Mutating a Minibinder Against a Bacterial ASCH Domain

The target is a bacterial ASCH domain-containing protein, and the binder is a 76-residue miniprotein. All structures and binding effects described here come from a model, so experiments might show something different.

Target sequence: MKTIEISREWNFGQNKVLADKLKQLVLNGNKKATTGLYYERKKIPKVGDYKIILDSDEKPSCIIRCTNVEIKPFLEVDYDFIEKEGEGDKDIEEWREKHRKFFNLESDKVKVICEEFEVVSRK

Starting binder: MEERISLKELSNILRKEGVPPEVQERIIIEIIWILAERYSIYEPSYDEPLPISVEEGLKVLKEAMEIVKKEIEEEQ

The two are predicted to dock like this:
């Protein structure tokens, strides 16, 4: 089953400046991966799924296609994946701290969905 | 009484018409742009019917095919 979805697992929360920055990283090709909590997902992305990324005016700006999905323990996410996320984290420890805050984790004993993607069309 | 049409069904039409797989993908991408820009459909399900009629879906398919055909001709 393939679905075409706006990137809703990218819950950028209340910080519009951060959300716009992350969308720009996708549009620029610097961000090629994203991480979500497995526990909260009713629907797991699949390789080949398409998603439309909206710009800050809520207009369609690009289409991404899922190229890889892996469900793994939060503590097993490695630097190669973090590099694909393209968010400027210096090392695994900085990435973990940022995501503990973003996910509001009480424990590191959680599973995450590591999704890789590529931009296949932009206007 | 008219049923709606899904992206899956539109894709099957392209395959049955013998459209090469790489061209099929370009056409599907163009359909996605049209759905987003004209109909504000940002999360079209592949398997579920689109919130447009069969007639509208087939027109979008035909339009997307023409757009991609022109793109290919310009690349040559």
């Amino acid at each position: 089953m393939k679905t075409i979805e706006i990137s809703r697992e990218w819950n950028f929360g209340q910080n519009k400046v951060l959300a716009d920055k992350l969308k720009q990283l996708v549009l620029n090709g610097n961000k090629k991966a994203t991480t979500g909590l497995y526990y909260e997902r009713k629907k797991i992305p699949k390789v080949g799924d398409y998603k439309i990324i909206l710009d800050s005016d809520e207009k369609p700006s690009c289409i991404i296609r899922c190229t890889n999905v892996e469900i793994k323990p939060f503590l097993e996410v490695d630097y190669d994946f973090i590099e694909k996320e393209g968010e400027g984290d210096k090392d695994i420890e900085e990435w973990r701290e940022k995501h503990r805050k973003f996910f509001n984790l009480e424990s590191d004993k959680v599973k995450v969905i590591c999704e890789e993607f590529e931009v296949v069309s932009r206007k | 009484m008219e049923e709606r049409i899904s992206l899956k069904e539109l894709s099957n039409i392209l395959r049955k018409e013998g459209v090469p797989p790489e061209v099929q993908e370009r056409i599907i991408i163009e359909i996605i742009w049209i759905l987003a820009e004209r109909y504000s459909i940002y999360e079209p399900s592949y398997d579920e019917p689109l919130p447009i009629s069969v007639e509208e879906g087939l027109k979008v398919l035909k339009e997307a095919m023409e757009i991609v055909k022109k793109e290919i001709e310009e690349e040559q």

The site centers on target strands bearing Y50, I52, L54, I63 and V120, bordered by target residues such as I6, K43, K46, P60, R65 and K123. Below, target residues are always identified as such, and all others belong to the binder.

The binder starts with its second helix across this site. E25 forms a salt bridge with target R65 and a hydrogen bond with target Y50. I29 rests on target Y50 and V120, and I32 on target I4, Y50, I52 and I63. W33 lies against target residues 60–63 and 121–123, hydrogen-bonding to target S121. A36 touches target P60, and E37 pairs with target K123. In the following loop, Y42 contacts target L54 and P60, while E43 contacts target I6 and R8. Each round mutates the best design so far, called the reference, and is compared with it.

Round 1 introduces E25A/I32V/W33R, which in this binder is predicted to reduce binding sharply. The model cannot place the variant reliably, so only the original contacts offer clues. Alanine cannot keep the salt bridge at position 25, valine shortens a packing side chain, and arginine replaces a broad aromatic ring with a flexible, charged group near target R122 and K123. That last change looks costly, but the effects cannot be separated. The reference stands.

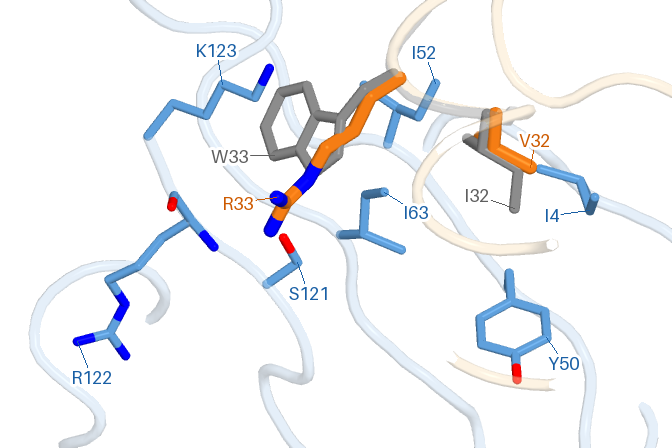
W33R and I32V laid onto the earlier pose near target Y50, I52, I63 and S121–K123, with old side chains gray, new ones orange and target residues blue. These views use one predicted model apiece and draw its polar contacts as dashes; the text follows the consensus of the predictions, so the two can differ.

In round 2, the prediction is that Y42V/Y46V leaves binding essentially unchanged. Position 42 gives up packing on target L54 and P60, but now packs on target I52 and forms a backbone hydrogen bond with it, which may compensate. Position 46 only grazes the target with either side chain. The mutations are not kept.

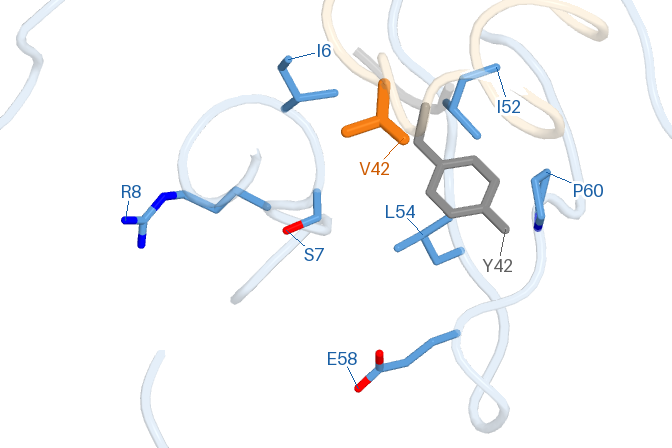
Y42V near target I52, L54 and P60.

Round 3 tries E25D/I32W, which seems from the modelling to hurt binding. No dependable pose emerges. Aspartate keeps the charge that faced target R65 but has less reach, while tryptophan brings a large, rigid ring to the spot where I32 fitted among target I4, Y50, I52 and I63. Crowding there is a plausible cause, and the variant is dropped.

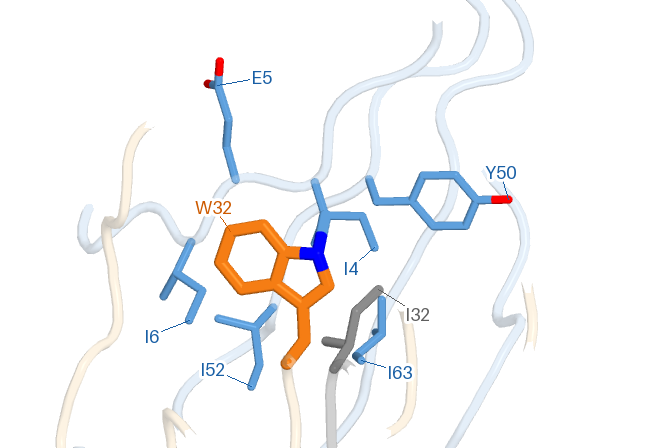
I32W among target I4, Y50, I52 and I63.

With I29A/Y42Q included in round 4, the binder is expected to underperform the reference. A29 touches target I63 instead of target Y50 and V120, and Q42 lies against target R8 instead of target L54 and P60. E25 picks up target V120, but A36 loses target P60. Both mutations remove hydrophobic surface, which may explain the decline, and neither is kept.

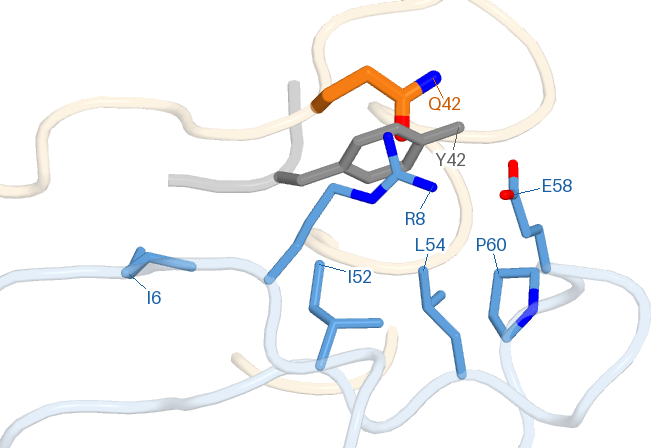
Y42Q near target R8, L54 and P60.

The W33Y/E37T/Y42T variant of round 5 probably binds the target worse, according to the model. Its position on the target is uncertain. Tyrosine offers a smaller ring than the tryptophan that spanned two target segments, T37 has no charge to pair with target K123, and T42 is smaller than the ring that reached target L54 and P60. Any of these could contribute, and the starting design remains the reference.

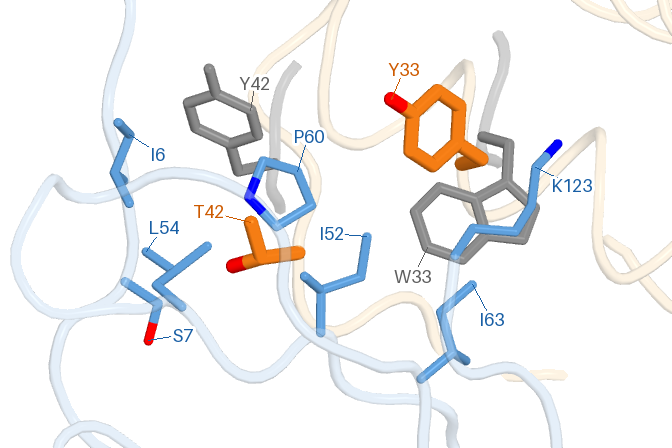
W33Y and Y42T with target I52, L54, P60, I63 and K123.

Round 6 assesses R15K/E25D, whose predicted binding is stronger than that of the reference. Position 15, in the first helix, makes no lasting target contact before or after, and D25 loses the bonds that E25 made to target Y50 and R65. Elsewhere, D47 gains a salt bridge with target K46, and E43 leaves target R8. These contacts do not readily explain the gain, but tolerance of E25D here points to I32W as the likelier problem in round 3. R15K/E25D becomes the reference.

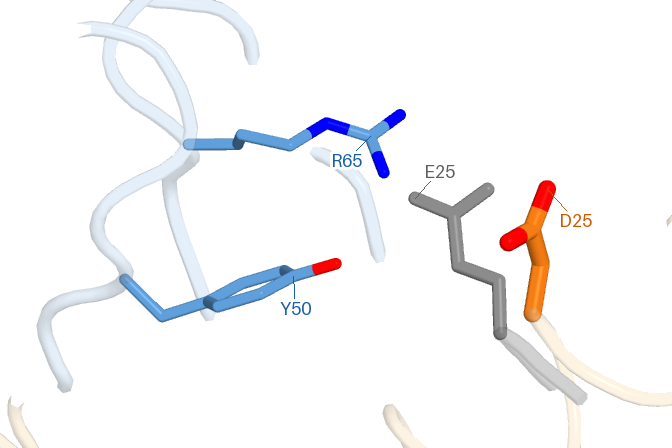
E25D beside target Y50 and R65.

Round 7 adds W33F/A36I/I41L, which in this binder is computed to reduce binding severely. The model finds no convincing placement. Phenylalanine lacks both the breadth of tryptophan and its ring NH, a hydrogen-bond donor. Isoleucine adds branched bulk where the small A36 sat against target I52 and P60, whereas I41 had only brushed target I52. Lost packing at 33 or crowding at 36 seems the most likely cause, and the variant is discarded.

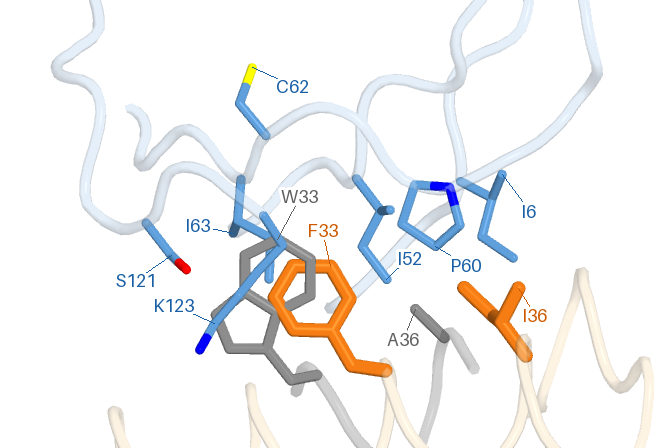
W33F and A36I near target I52, P60, I63, S121 and K123.

For round 8, the expectation is that P44V/V54A strengthens binding. P44 scarcely met target Y50, but V44 forms a backbone hydrogen bond with it. Proline has no backbone NH and restricts the chain's shape, so replacing it plausibly helps the loop pair with the target strand. Position 54, in the third helix, stays off the interface, though an indirect effect cannot be excluded. The gain comes even as I28 loses target Y50 and E43 approaches the like-charged target D49. Both mutations are carried forward.

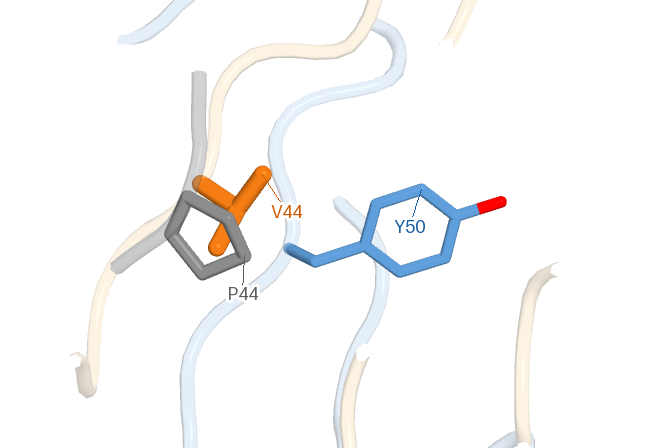
P44V beside target Y50.

Round 9 makes K16N/S40P/E71Q, which seems not to matter for predicted binding. None of these positions, in the first helix, the loop and the third helix respectively, holds a steady contact with the target before or after. I32 regains packing on target I52 without evident benefit, and the reference is unchanged.

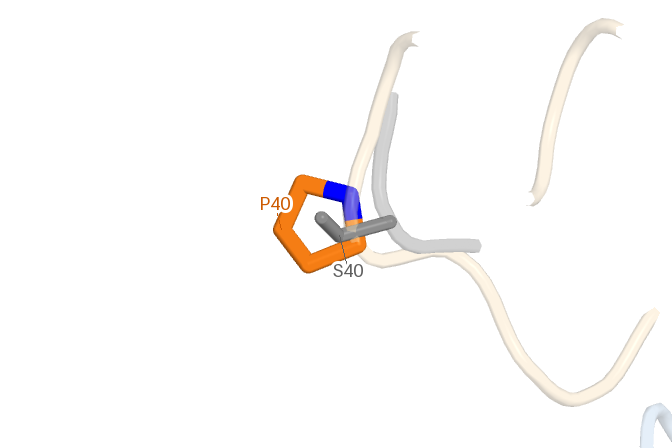
S40P, with no target residue near enough to be drawn.

Carrying I28L/E43D in round 10, the binder is expected to track the reference closely. I28 only skimmed target Y50, and L28 makes no steady contact. D43 still packs on target K51 and escapes the nearby negative charge of target D49, but S45 loses its hydrogen bond to that same aspartate. The relief and the loss may cancel, and the mutations are set aside.

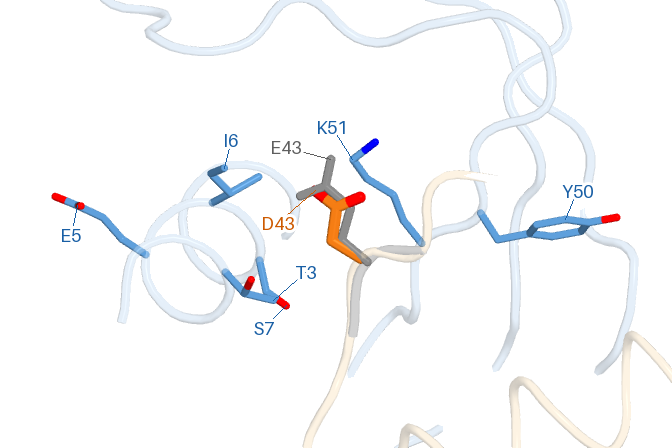
E43D near target I6, Y50 and K51.

The Y42F/S45E variant of round 11 is modelled as binding about equally well. The pose shifts, however. F42 keeps packing on target I52 and L54, loses target I6, and moves its backbone hydrogen bond from target I52 to target S7. E45 trades the serine's hydrogen bonds with target K43 and D49 for a salt bridge to that lysine. I29 gains target Y50 as L7 loses it. The tyrosine hydroxyl appears dispensable, but the reference stays.

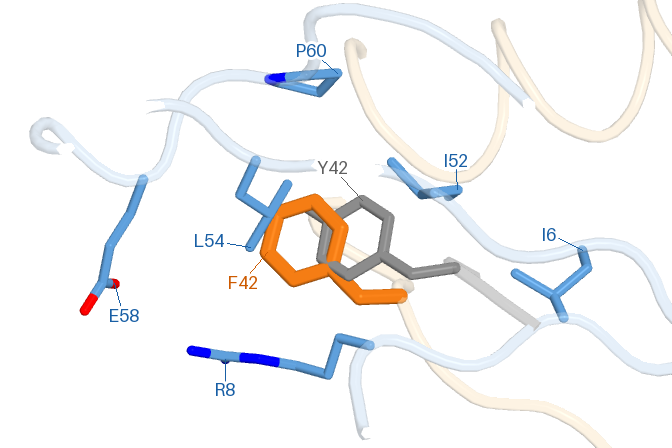
Y42F near target I6, I52 and L54.

Round 12 examines Y46W/E48S, and its computed binding is on par with that of the reference. Tryptophan, like tyrosine, only brushes the target around G48 and D49. S48 gives up the salt bridges that E48 made with target K43 and K46. Exposed ion pairs compete with water and often contribute little, which may be the case here. Neither mutation is retained.

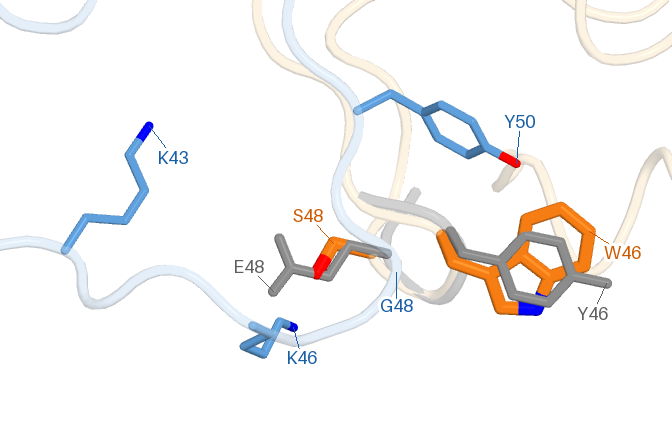
E48S and Y46W near target K43, K46, G48 and Y50.

Round 13 brings in E37Y/S40G/V44L, which is predicted not to alter binding appreciably. Y37 exchanges the salt bridge with target K123 for packing on target P60 and a hydrogen bond to its backbone. G40 makes only glancing contact with target I4. L44 preserves the backbone hydrogen bond with target Y50, supporting the idea that this position needs an available backbone more than a particular side chain. The reference holds.

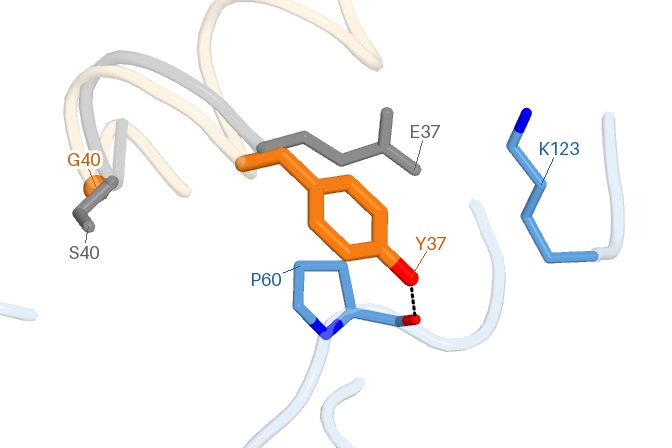
E37Y and S40G, shown with target P60 and K123.

In round 14, the model suggests that K16E/Y46F leaves binding about where it was. The charge reversal at position 16 lies away from the interface, and F46 grazes target G48 and D49 just as tyrosine did. None of the aromatic rings tried at 46 packs firmly. The variant is not adopted.

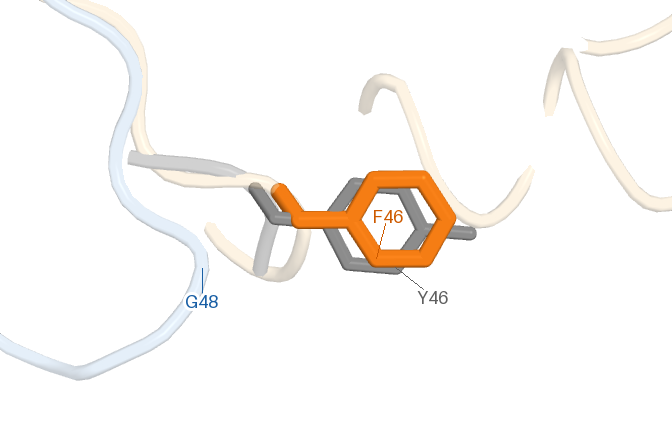
Y46F beside target G48.

Round 15 tests M1G/I32V/Y46P, which seems to help predicted binding. Position 1 has no steady contact, and V32 keeps the isoleucine's packing on target Y50 and I63. P46 now packs on target G48 and Y50, perhaps because its compact ring sets the loop closer to the strand. D25 also gains a salt bridge to target R65, and I28 returns to target Y50. Credit cannot go to one mutation, but the tolerance of I32V makes it an unlikely culprit in round 1. This variant becomes the reference.

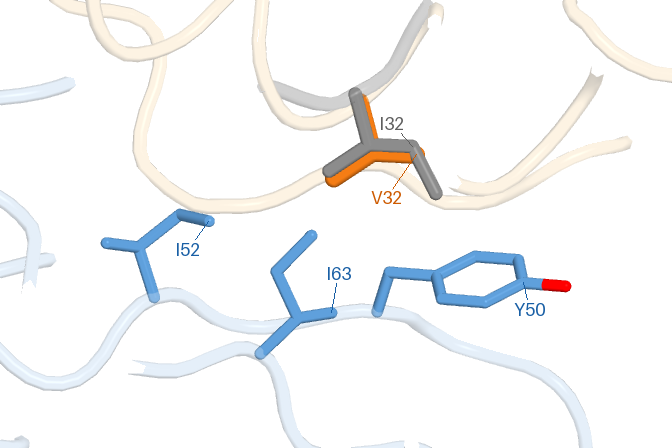
I32V against target Y50, I52 and I63.

With E37Y/S45A in round 16, the binder is predicted to keep pace with the reference. Y37 again swaps the salt bridge to target K123 for contacts with target P60. Alanine lacks the hydroxyl of S45, and the hydrogen bonds to target K43 and D49 disappear. Those bonds apparently add little, or the tyrosine offsets their loss. The mutations are left out.

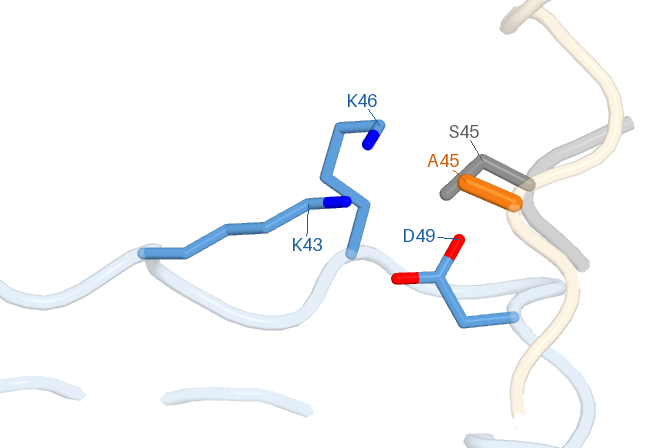
S45A near target K43, K46 and D49.

The I28V/I41E variant of round 17 probably binds about as well, by the model's estimate. The shorter V28 still packs on target Y50, and E41, like the isoleucine, makes only faint contact with target I52. Position 41 seems peripheral enough to accept a charge. The reference is retained.

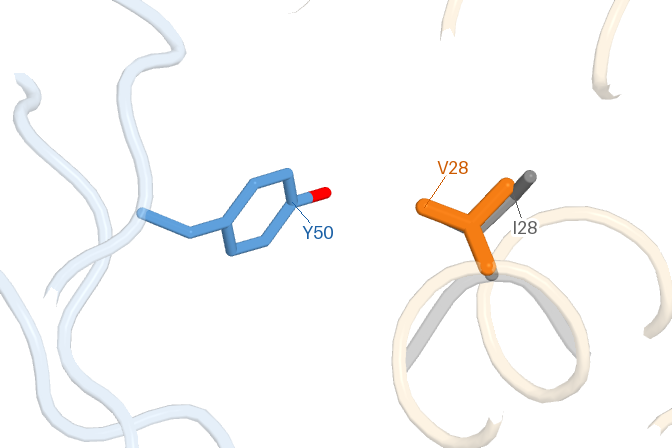
I28V beside target Y50.

Round 18 considers S40V/E43L, whose expected binding is level with that of the reference. V40 just reaches target I4. L43 keeps packing on target K51 and removes a negative charge close to target E9, but loses contact with target I6. These small effects may balance, and the variant is not taken up.

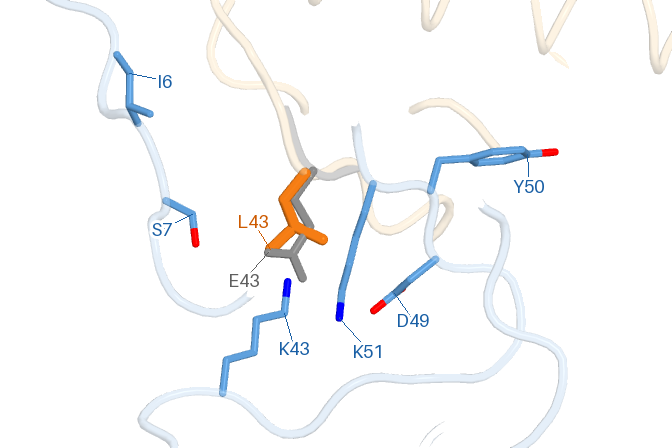
E43L near target I6, Y50 and K51.

The best design overall is therefore the reference from round 15. It carries M1G/R15K/E25D/I32V/P44V/Y46P/V54A, has a confidently modelled interface, and is predicted to bind far better than the starting design.

Final binder: GEERISLKELSNILKKEGVPPEVQDRIIIEIVWILAERYSIYEVSPDEPLPISAEEGLKVLKEAMEIVKKEIEEEQ

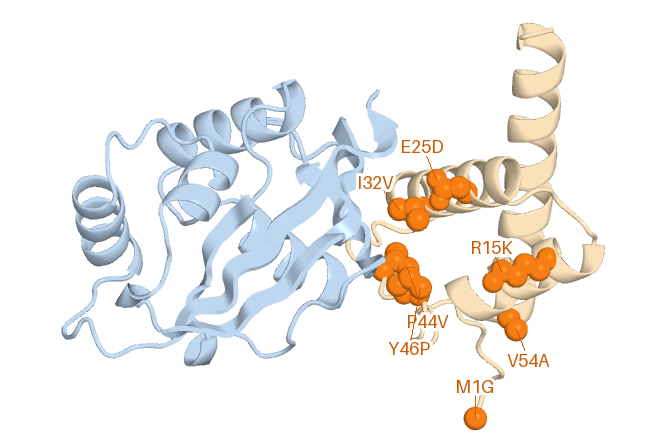
The final complex, with the target pale blue, the binder pale orange and the side chains that differ from the start shown as orange spheres.

For this target, the predictions favor a hydrophobic helix face next to a loop that pairs with the target strand. On the helix, they favor tryptophan at 33, between the target segments bearing P60 and S121. Every variant replacing it fares worse, although each also carries other mutations. Around it, they favor isoleucine at 29 against target V120, valine or isoleucine at 32 against target Y50 and I63, and a small alanine at 36 against target I52 and P60.

In the loop, the predictions favor a hydrophobic residue at 42 near target I52, valine or leucine at 44 with its backbone bonded to target Y50, and proline at 46 against target G48 and Y50. Acidic residues at 25, 37, 47 and 48 complement the target's arginine and lysines, though the pairs at 25, 37 and 48 appear expendable, and positions 28, 40, 41, 43 and 45 tolerate change. The choices to avoid, as far as combined mutations reveal them, are replacing W33, adding bulk at 32 or 36, trimming 29 to alanine, putting a polar side chain such as glutamine or threonine at 42, and placing proline at 44.